# Mutating a Nanobody Against a Bacterial Cupin Domain

The target is a bacterial ChrR-like cupin domain-containing protein.

Target sequence: MPALPASANLPNLLDYVRGLRESDWDAFHPGVTAHWFYKEPDGGAAAVLLRYEPGARVAEHEHVGYEHMLVLEGDEYDETGTYPAGSFVIHPPGTRHSPGSHGGCVALLIYEKAVRFVGSK

Starting nanobody, numbered sequentially along the chain: QVQLQESGGGLVQAGGSLRLSCAASGYTLSDAVVAWYRQAPGKEREFVAAITEEDKTRYADSVKGRFTISRDNAKNTVYLQMNSLKPEDTAVYYCAADIEEDGKFHLYWGQGTQVTVSS

Here is the predicted structure of the unmutated complex.
Amino acid sequence: MPALPASANLPNLLDYVRGLRESDWDAFHPGVTAHWFYKEPDGGAAAVLLRYEPGARVAEHEHVGYEHMLVLEGDEYDETGTYPAGSFVIHPPGTRHSPGSHGGCVALLIYEKAVRFVGSK
Amino acid sequence: QVQLQESGGGLVQAGGSLRLSCAASGYTLSDAVVAWYRQAPGKEREFVAAITEEDKTRYADSVKGRFTISRDNAKNTVYLQMNSLKPEDTAVYYCAADIEEDGKFHLYWGQGTQVTVSS
């Protein structure tokens, strides 16, 4: 998995996203792809761009650590509402939700630990 | 009550094939996105393949061209055909169904089936 060996500056994150090729996105969940800036092993800290296709959903999961989400394009929804582009959402440890996107979206996620799906071992 | 049961795992030589099955009770799988995930010892559970309600398929890059997901609605069963198996495919494979309940999606998991690919 990628590591970030030195400080990086992305002067315009939206321009960076527009420049990504399809080969720069990894399958992550059904209808959701990921572009990792860094990802520590064993479900550790990560910074990632997630891209939802229109109609994509992620099943209910628990945030094990703090998760910060900035919606860059489109919107994401969950049980508490809809988060349009520009939304900055913070999910503390122990919270759960089941997010999706009707029209598709791209969001930056920075999290302390990978989520745990509800009902998984 | 939704229950998923995987079967078809086992020990196979590199280059070989296996077909995994995920049979469901308590829910009609054609109404759900169904996915296969896998987890090797000491690693995160990772996405392998999915099939949507509309029969659209998705694959992790590591398995494209080798694995095929399909659905048999008459048997309420989803399959994962795994060809050209590699030692790196060794993992417990989990079937999951993404089910909407009261506006919230919940992923129901099977118990897992072990796939071991020897070199």

Every structure and binding outcome described here is computed rather than measured.

## 1. K104H

The starting nanobody is the first reference, the best design so far against which a mutant is judged. It has no reliable pose on the target, so no contacts can be assigned to its CDR3 residue K104. The mutation K104H is classified as affinity-reducing in the prediction. The histidine mutant also lacks a reliable pose, leaving the decline unexplained.

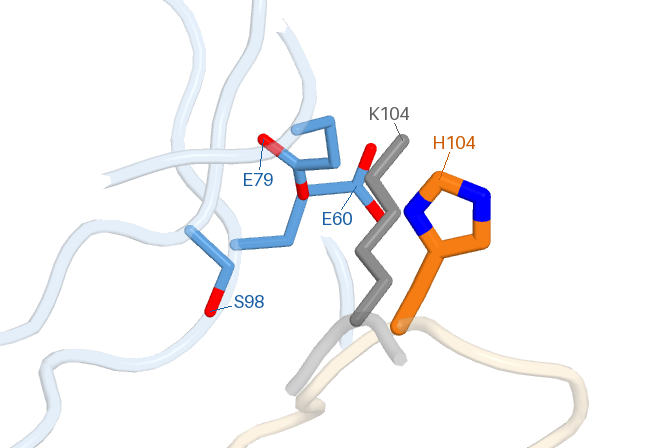
Binder mutation K104H, with the old side chain in gray, the new one in orange and target residues E60, E79 and S98 in blue. Each close-up shows one of several predicted models, with close polar atoms joined by dashes; the description keeps to bonds found in a majority of the models.

## 2. K104R

K104R keeps the positive charge at the same position but spreads it over a guanidinium group. The mutant's predicted affinity sinks below that of the reference. Its placement is again uncertain, but the result suggests that charge alone does not make a substitute for lysine.

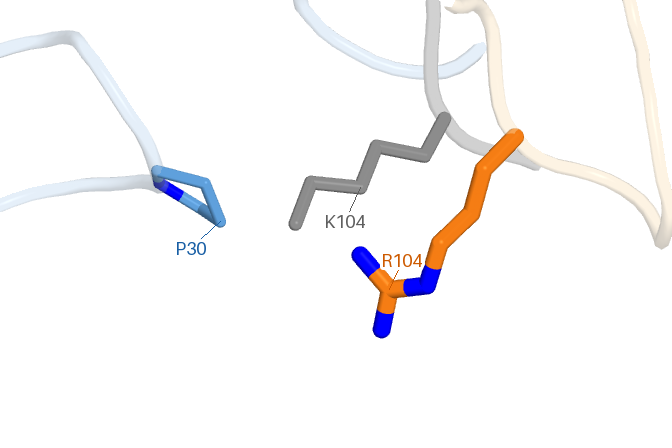
K104R near target P30, with the old binder laid onto the new pose.

## 3. K104L

K104L replaces the same lysine with an uncharged, branched hydrocarbon. This mutant shows reduced predicted binding to the target. No dependable pose emerges to explain why, and the reference keeps K104.

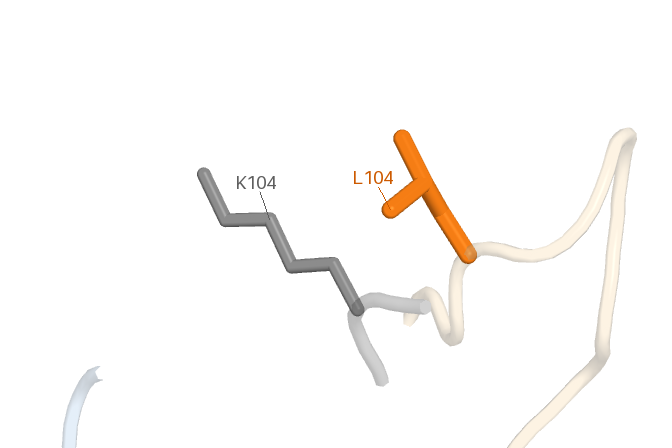
K104L with the old binder laid onto the new pose, and no target residue close enough to draw.

## 4. R58M

Binder R58 lies in CDR2 and has no assignable partners in the starting design. Relative to the reference, R58M is predicted to bind far better. The nanobody now takes a defined pose, with M58 resting against target A27, H29 and P30. A flexible, nonpolar side chain probably suits the alanine methyl group and proline ring, where burying a charged arginine would be costly. This mutant becomes the reference.

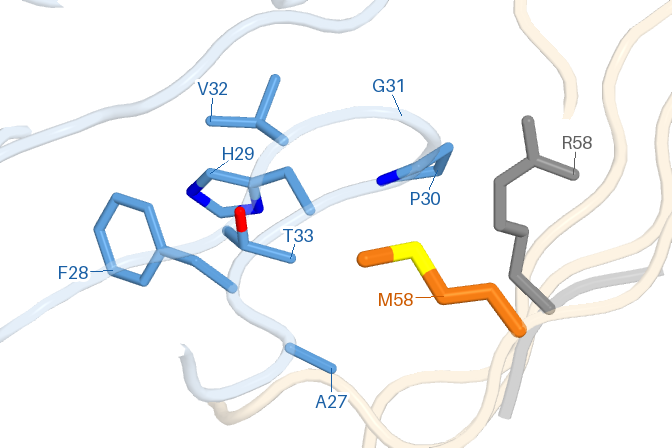
R58M beside the target segment from A27 to T33.

## 5. A50S and L107I

Binder A50 in CDR2 touches target P30, while L107 in CDR3 lies against target A59 and F117. Computationally, the binder carrying A50S and L107I compares favorably with the reference.

Both new residues keep the old partners. Elsewhere, binder E44 gains hydrogen bonds to the backbone of target D42 and G43, and binder E53 forms a salt bridge with target R57. Binder M58 leaves target H29, and binder W109 leaves target F117 and S120. Small changes in shape may let the nanobody seat better, although neither mutation can be credited alone. Both are carried forward in the new reference.

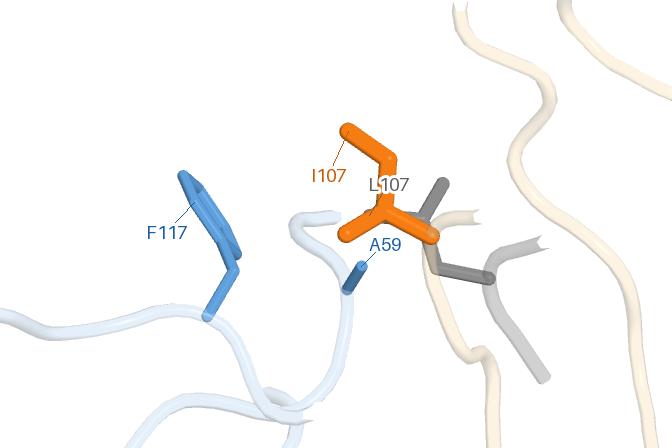
L107I with target A59 and F117.

## 6. M58S

Binder M58 now covers target A27 and P30, and M58S makes it short and polar. The mutant is expected to bind far less strongly. Serine makes no lasting contact with the target. The hydrogen bonds from binder F105 and H106 to target E60 disappear, as does that from binder E44 to target D42, although binder W109 regains target F117. Methionine's reach seems to steady the wider interface, and M58 stays.

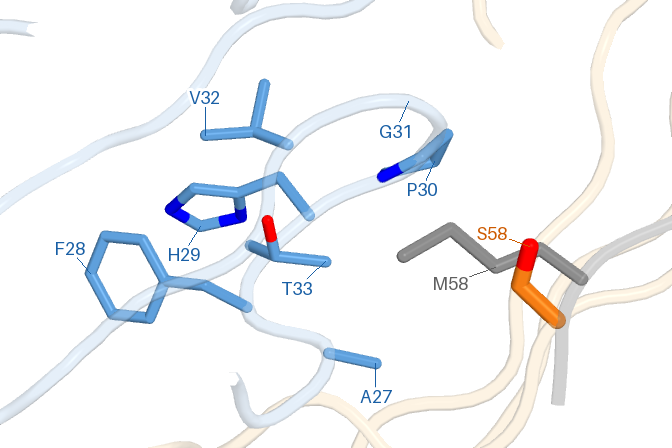
M58S beside target residues A27 through T33.

## 7. H106N

Binder H106 in CDR3 leans on target E60 and forms a hydrogen bond with it. H106N is classified computationally as affinity-neutral.

Asparagine only grazes target R57 and K121. Binder E44 loses its hydrogen bonds to the target backbone and binder E53 its salt bridge. In return, binder A35 meets target P30, binder Y37 meets target F117, and binder K43 pairs with target D42. These exchanges may roughly cancel, and the reference is unchanged.

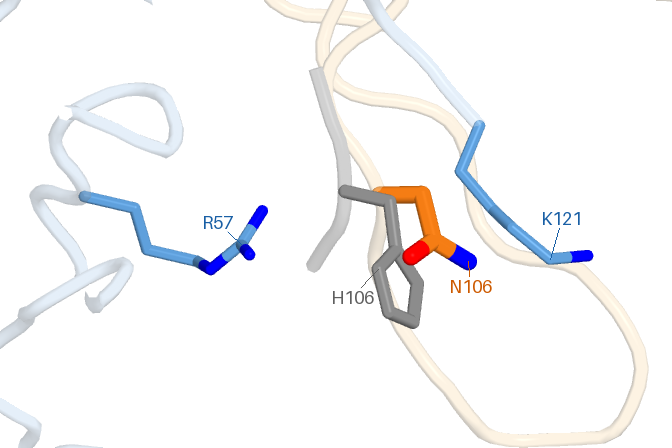
H106N with target R57 and K121, the old binder laid onto the new pose.

## 8. Y108F

Binder Y108, at the end of CDR3, touches target S120, and Y108F removes its hydroxyl group. The mutant's modelled affinity stays about level with the reference. Phenylalanine holds no steady contact, which suggests that touching S120 contributes little. The mutation is not kept.

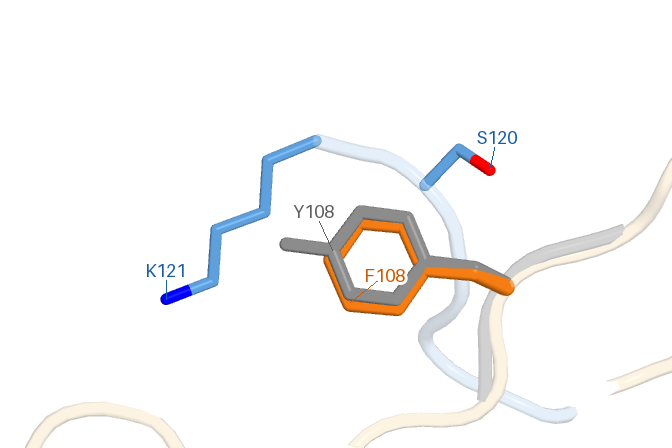
Y108F near target S120 and K121.

## 9. D98N

Binder D98 in CDR3 forms a salt bridge with target R57 and touches target A59. D98N nearly preserves its shape while removing its charge. The mutant shows greatly reduced binding in the prediction and can no longer be placed reliably. The negative charge probably helps hold this reference against R57, so D98 is retained.

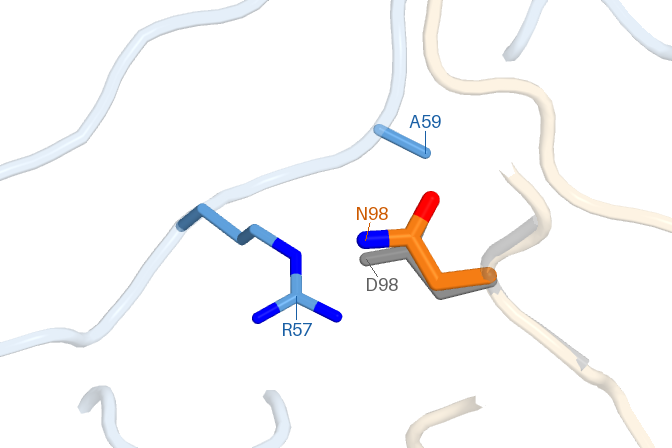
D98N with target R57 and A59, the mutant laid onto the earlier design's pose.

## 10. S50G and D98I

S50G removes the binder side chain that touches target P30, while D98I puts a hydrocarbon in place of the aspartate beside target R57 and A59. Relative to the reference, the pair is predicted to bind far worse.

G50 has no stable contact, and I98 lies against target P30. Target R57 loses binder E53 as well as D98, engaging binder E100 and the G103 backbone instead. Binder F105 reaches target A59, but binder E44 loses its hydrogen bonds to the target backbone. The new contacts apparently fail to repay the losses. Either mutation could be responsible, and both are dropped.

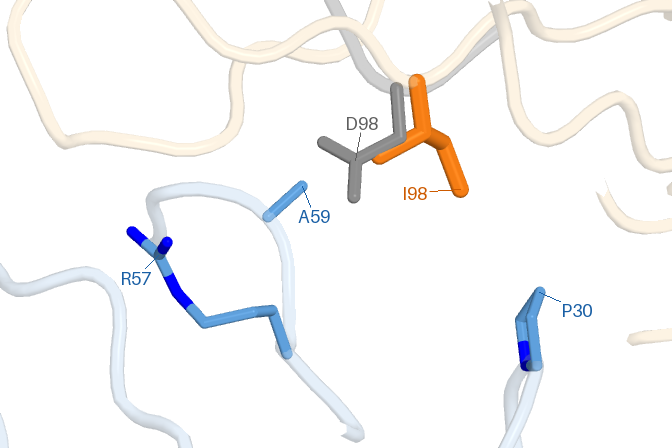
D98I with target P30, R57 and A59.

## 11. M58F and I107E

M58F places an aromatic ring at the binder position facing target A27 and P30, and I107E places a charge at the one facing target A59 and F117. Computationally, this binder compares very unfavorably with the reference and has no trustworthy pose. A carboxylate is a poor match for a nonpolar patch, and a rigid ring may not fit where methionine does, but the two effects cannot be separated. Neither mutation is kept.

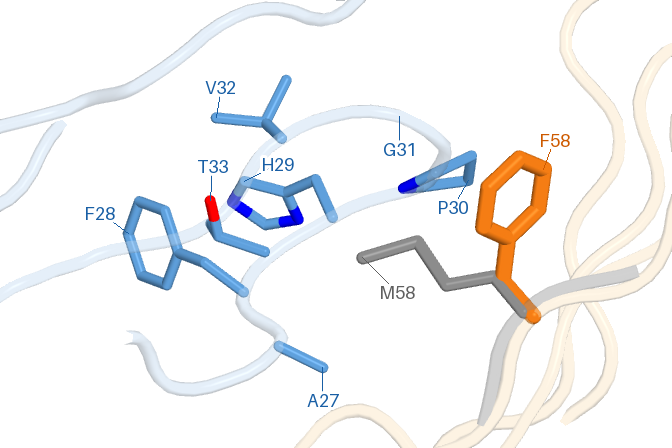
M58F beside target A27 through T33, the mutant laid onto the earlier design's pose.

## 12. M58H

M58H exchanges the binder methionine over target A27 and P30 for an imidazole ring. The mutant is predicted to bind far less strongly, and its pose is uncertain. Taken with the arginine and serine results, this suggests that the site prefers a long, pliable, nonpolar side chain. M58 remains.

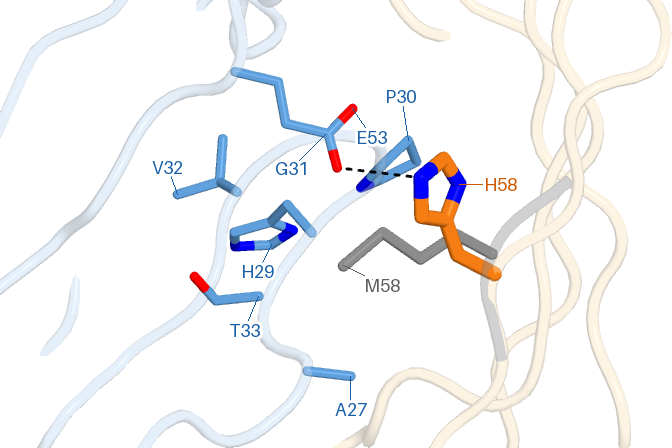
M58H with target residues including A27, H29, P30 and E53.

## 13. S50Y

Binder S50 sits directly against target P30. The mutation S50Y is classified as strongly affinity-reducing in the prediction. No reliable pose remains, plausibly because tyrosine is too bulky for a space that accommodates alanine or serine. The reference keeps S50.

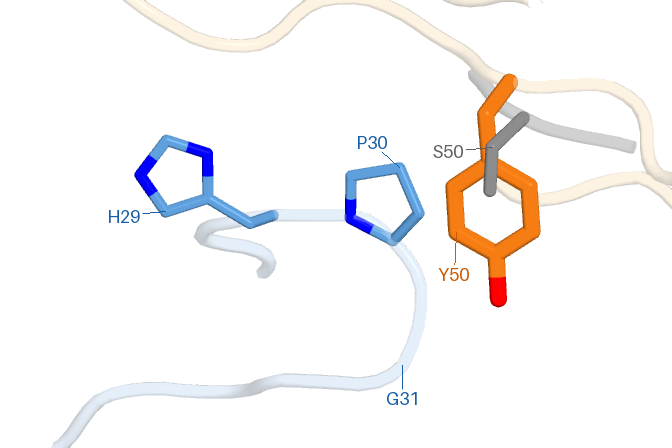
S50Y with target H29, P30 and G31.

## 14. F105H

In CDR3, binder F105 lies against target R57 while its backbone hydrogen-bonds to that of target E60. The F105H mutant's predicted affinity stays about level with the reference.

Histidine still touches R57, but the backbone bond is lost and the pose shifts. As with H106N, binder A35, Y37 and K43 gain contacts while binder E44 and E53 lose polar ones. This alternative arrangement seems about as good, and the reference stands.

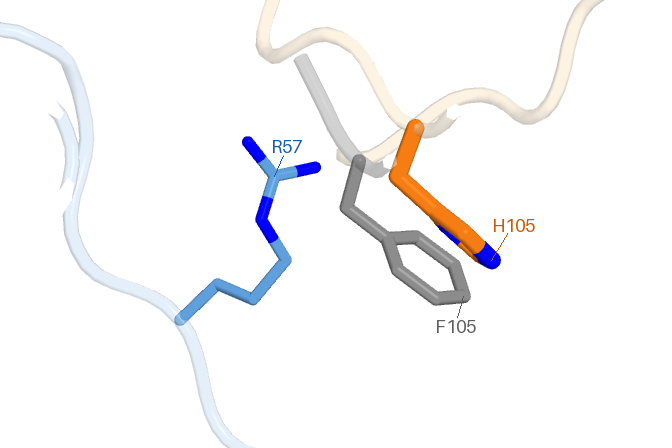
F105H with target R57, the old binder laid onto the new pose.

## 15. H106D

H106D puts a negative charge in place of the binder histidine that hydrogen-bonds to target E60. The mutant shows essentially unchanged computed binding. Aspartate merely brushes target R57, and the same trade of binder E44 and E53 contacts for A35, Y37 and K43 contacts recurs. Both substitutions at 106 imply that the histidine's bond to E60 is dispensable. The mutation is not adopted.

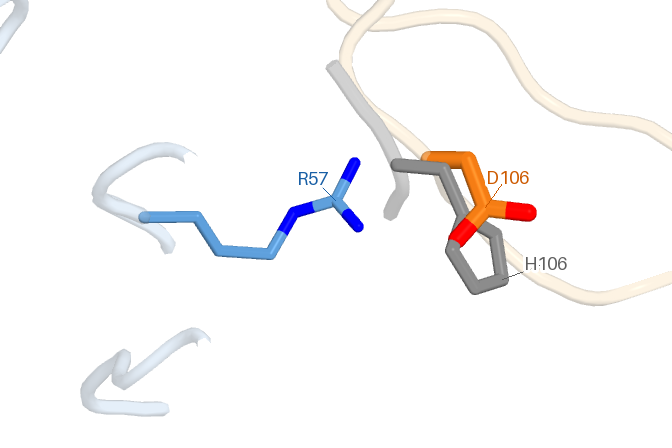
H106D with target R57, the old binder laid onto the new pose.

## 16. D98S and Y108F

D98S removes the binder charge paired with target R57, and Y108F trims the tyrosine touching target S120. Relative to the reference, the double mutant is expected to bind far worse, and it has no dependable pose. Because Y108F alone is neutral, D98S is the likelier cause, in agreement with D98N. Both mutations are set aside.

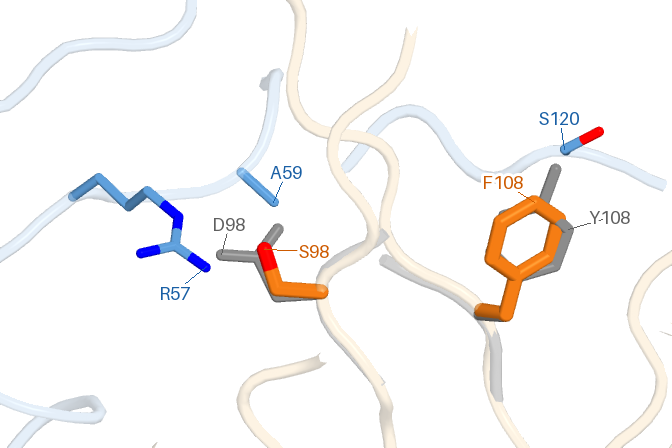
D98S and Y108F with target R57, A59 and S120, the mutant laid onto the earlier design's pose.

## 17. F105I

F105I replaces the binder ring lying against target R57 with a smaller, beta-branched side chain. Computationally, the binder carrying F105I compares favorably with the reference.

I105 contacts target R57, V58 and A59, keeps the backbone pairing with target E60, and adds a hydrogen bond from its backbone to target S98. Binder K104 also settles against that serine. Target R57 gives up its salt bridges with binder E53 and D98 for one with binder E100 and a hydrogen bond to the G103 backbone, while binder H106 loses its bond to target E60. Isoleucine favors an extended backbone, which may help CDR3 lie closely along this target loop. The mutant becomes the reference.

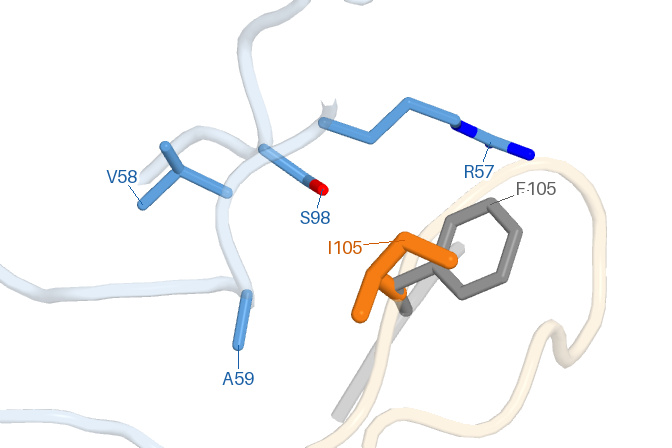
F105I with target R57, V58, A59 and S98.

## 18. S50M and I107V

S50M lengthens the binder side chain at target P30, and I107V shortens the one at target A59 and F117. The mutant is predicted to bind far less strongly and cannot be placed with confidence. Crowding at position 50 would fit the tyrosine result, although looser packing at 107 may also contribute. Neither mutation is retained.

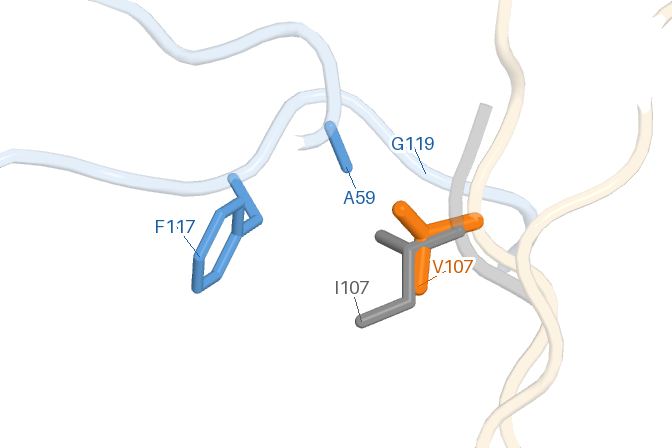
I107V with target A59, F117 and G119, the mutant laid onto the earlier design's pose.

## 19. S50T and K104L

Binder S50 touches target P30, while binder K104 forms a salt bridge with target E60 and rests against target E79 and S98. The combination of S50T and K104L is classified computationally as strongly affinity-reducing.

T50 still meets P30, but L104 keeps only the contact with E79. Losing a positive charge beside two glutamates is a plausible cause, and K104L is also unfavorable in the starting design. A cost from threonine's extra methyl group cannot be excluded. The reference is unchanged.

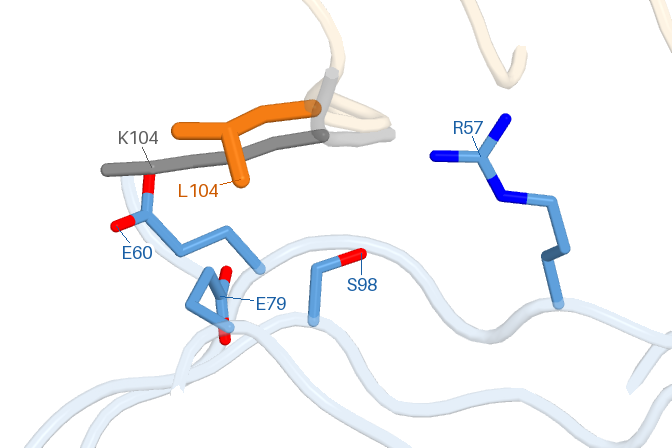
K104L with target R57, E60, E79 and S98.

## The final design and what the target favors

The best design carries A50S, R58M, F105I and L107I. It has a confidently modelled interface and is predicted to bind far better than the starting nanobody.

Final sequence: QVQLQESGGGLVQAGGSLRLSCAASGYTLSDAVVAWYRQAPGKEREFVASITEEDKTMYADSVKGRFTISRDNAKNTVYLQMNSLKPEDTAVYYCAADIEEDGKIHIYWGQGTQVTVSS

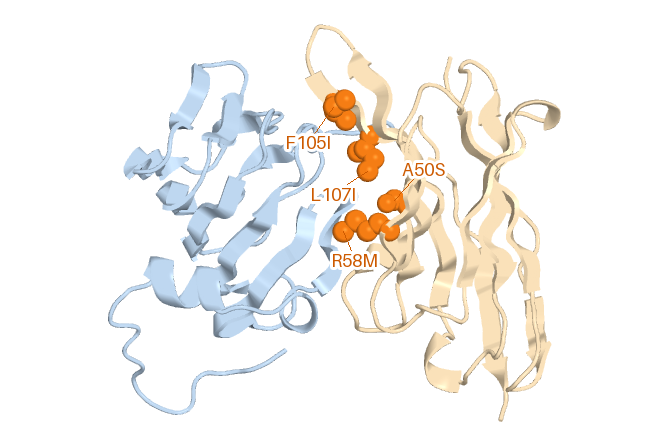
The final complex, with the target in pale blue, the binder in pale orange and the side chains that differ from the start as orange spheres.

The predictions favor nonpolar cover for the target segment from A27 to P30. Binder M58 supplies it together with V33 and F47, while Y37 hydrogen-bonds to target H29. Position 58 does best with flexible methionine and poorly with arginine, serine or histidine. Position 50 appears to need a small side chain such as serine or alanine, so bulk is best avoided there.

Along target R57 to E60, the predictions favor a close-fitting CDR3, with isoleucine at 105 and an aliphatic residue such as isoleucine at 107 against target A59 and F117. Complementary charges complete the interface: binder E100 pairs with target R57, binder K104 with target E60, and framework E44 with target K39. Binder positions 106 and 108 tolerate the single mutations tried. Replacing binder K104 or D98 is best avoided, since every mutant that does so is predicted to bind worse, although D98 is tested only before F105I displaces its salt bridge.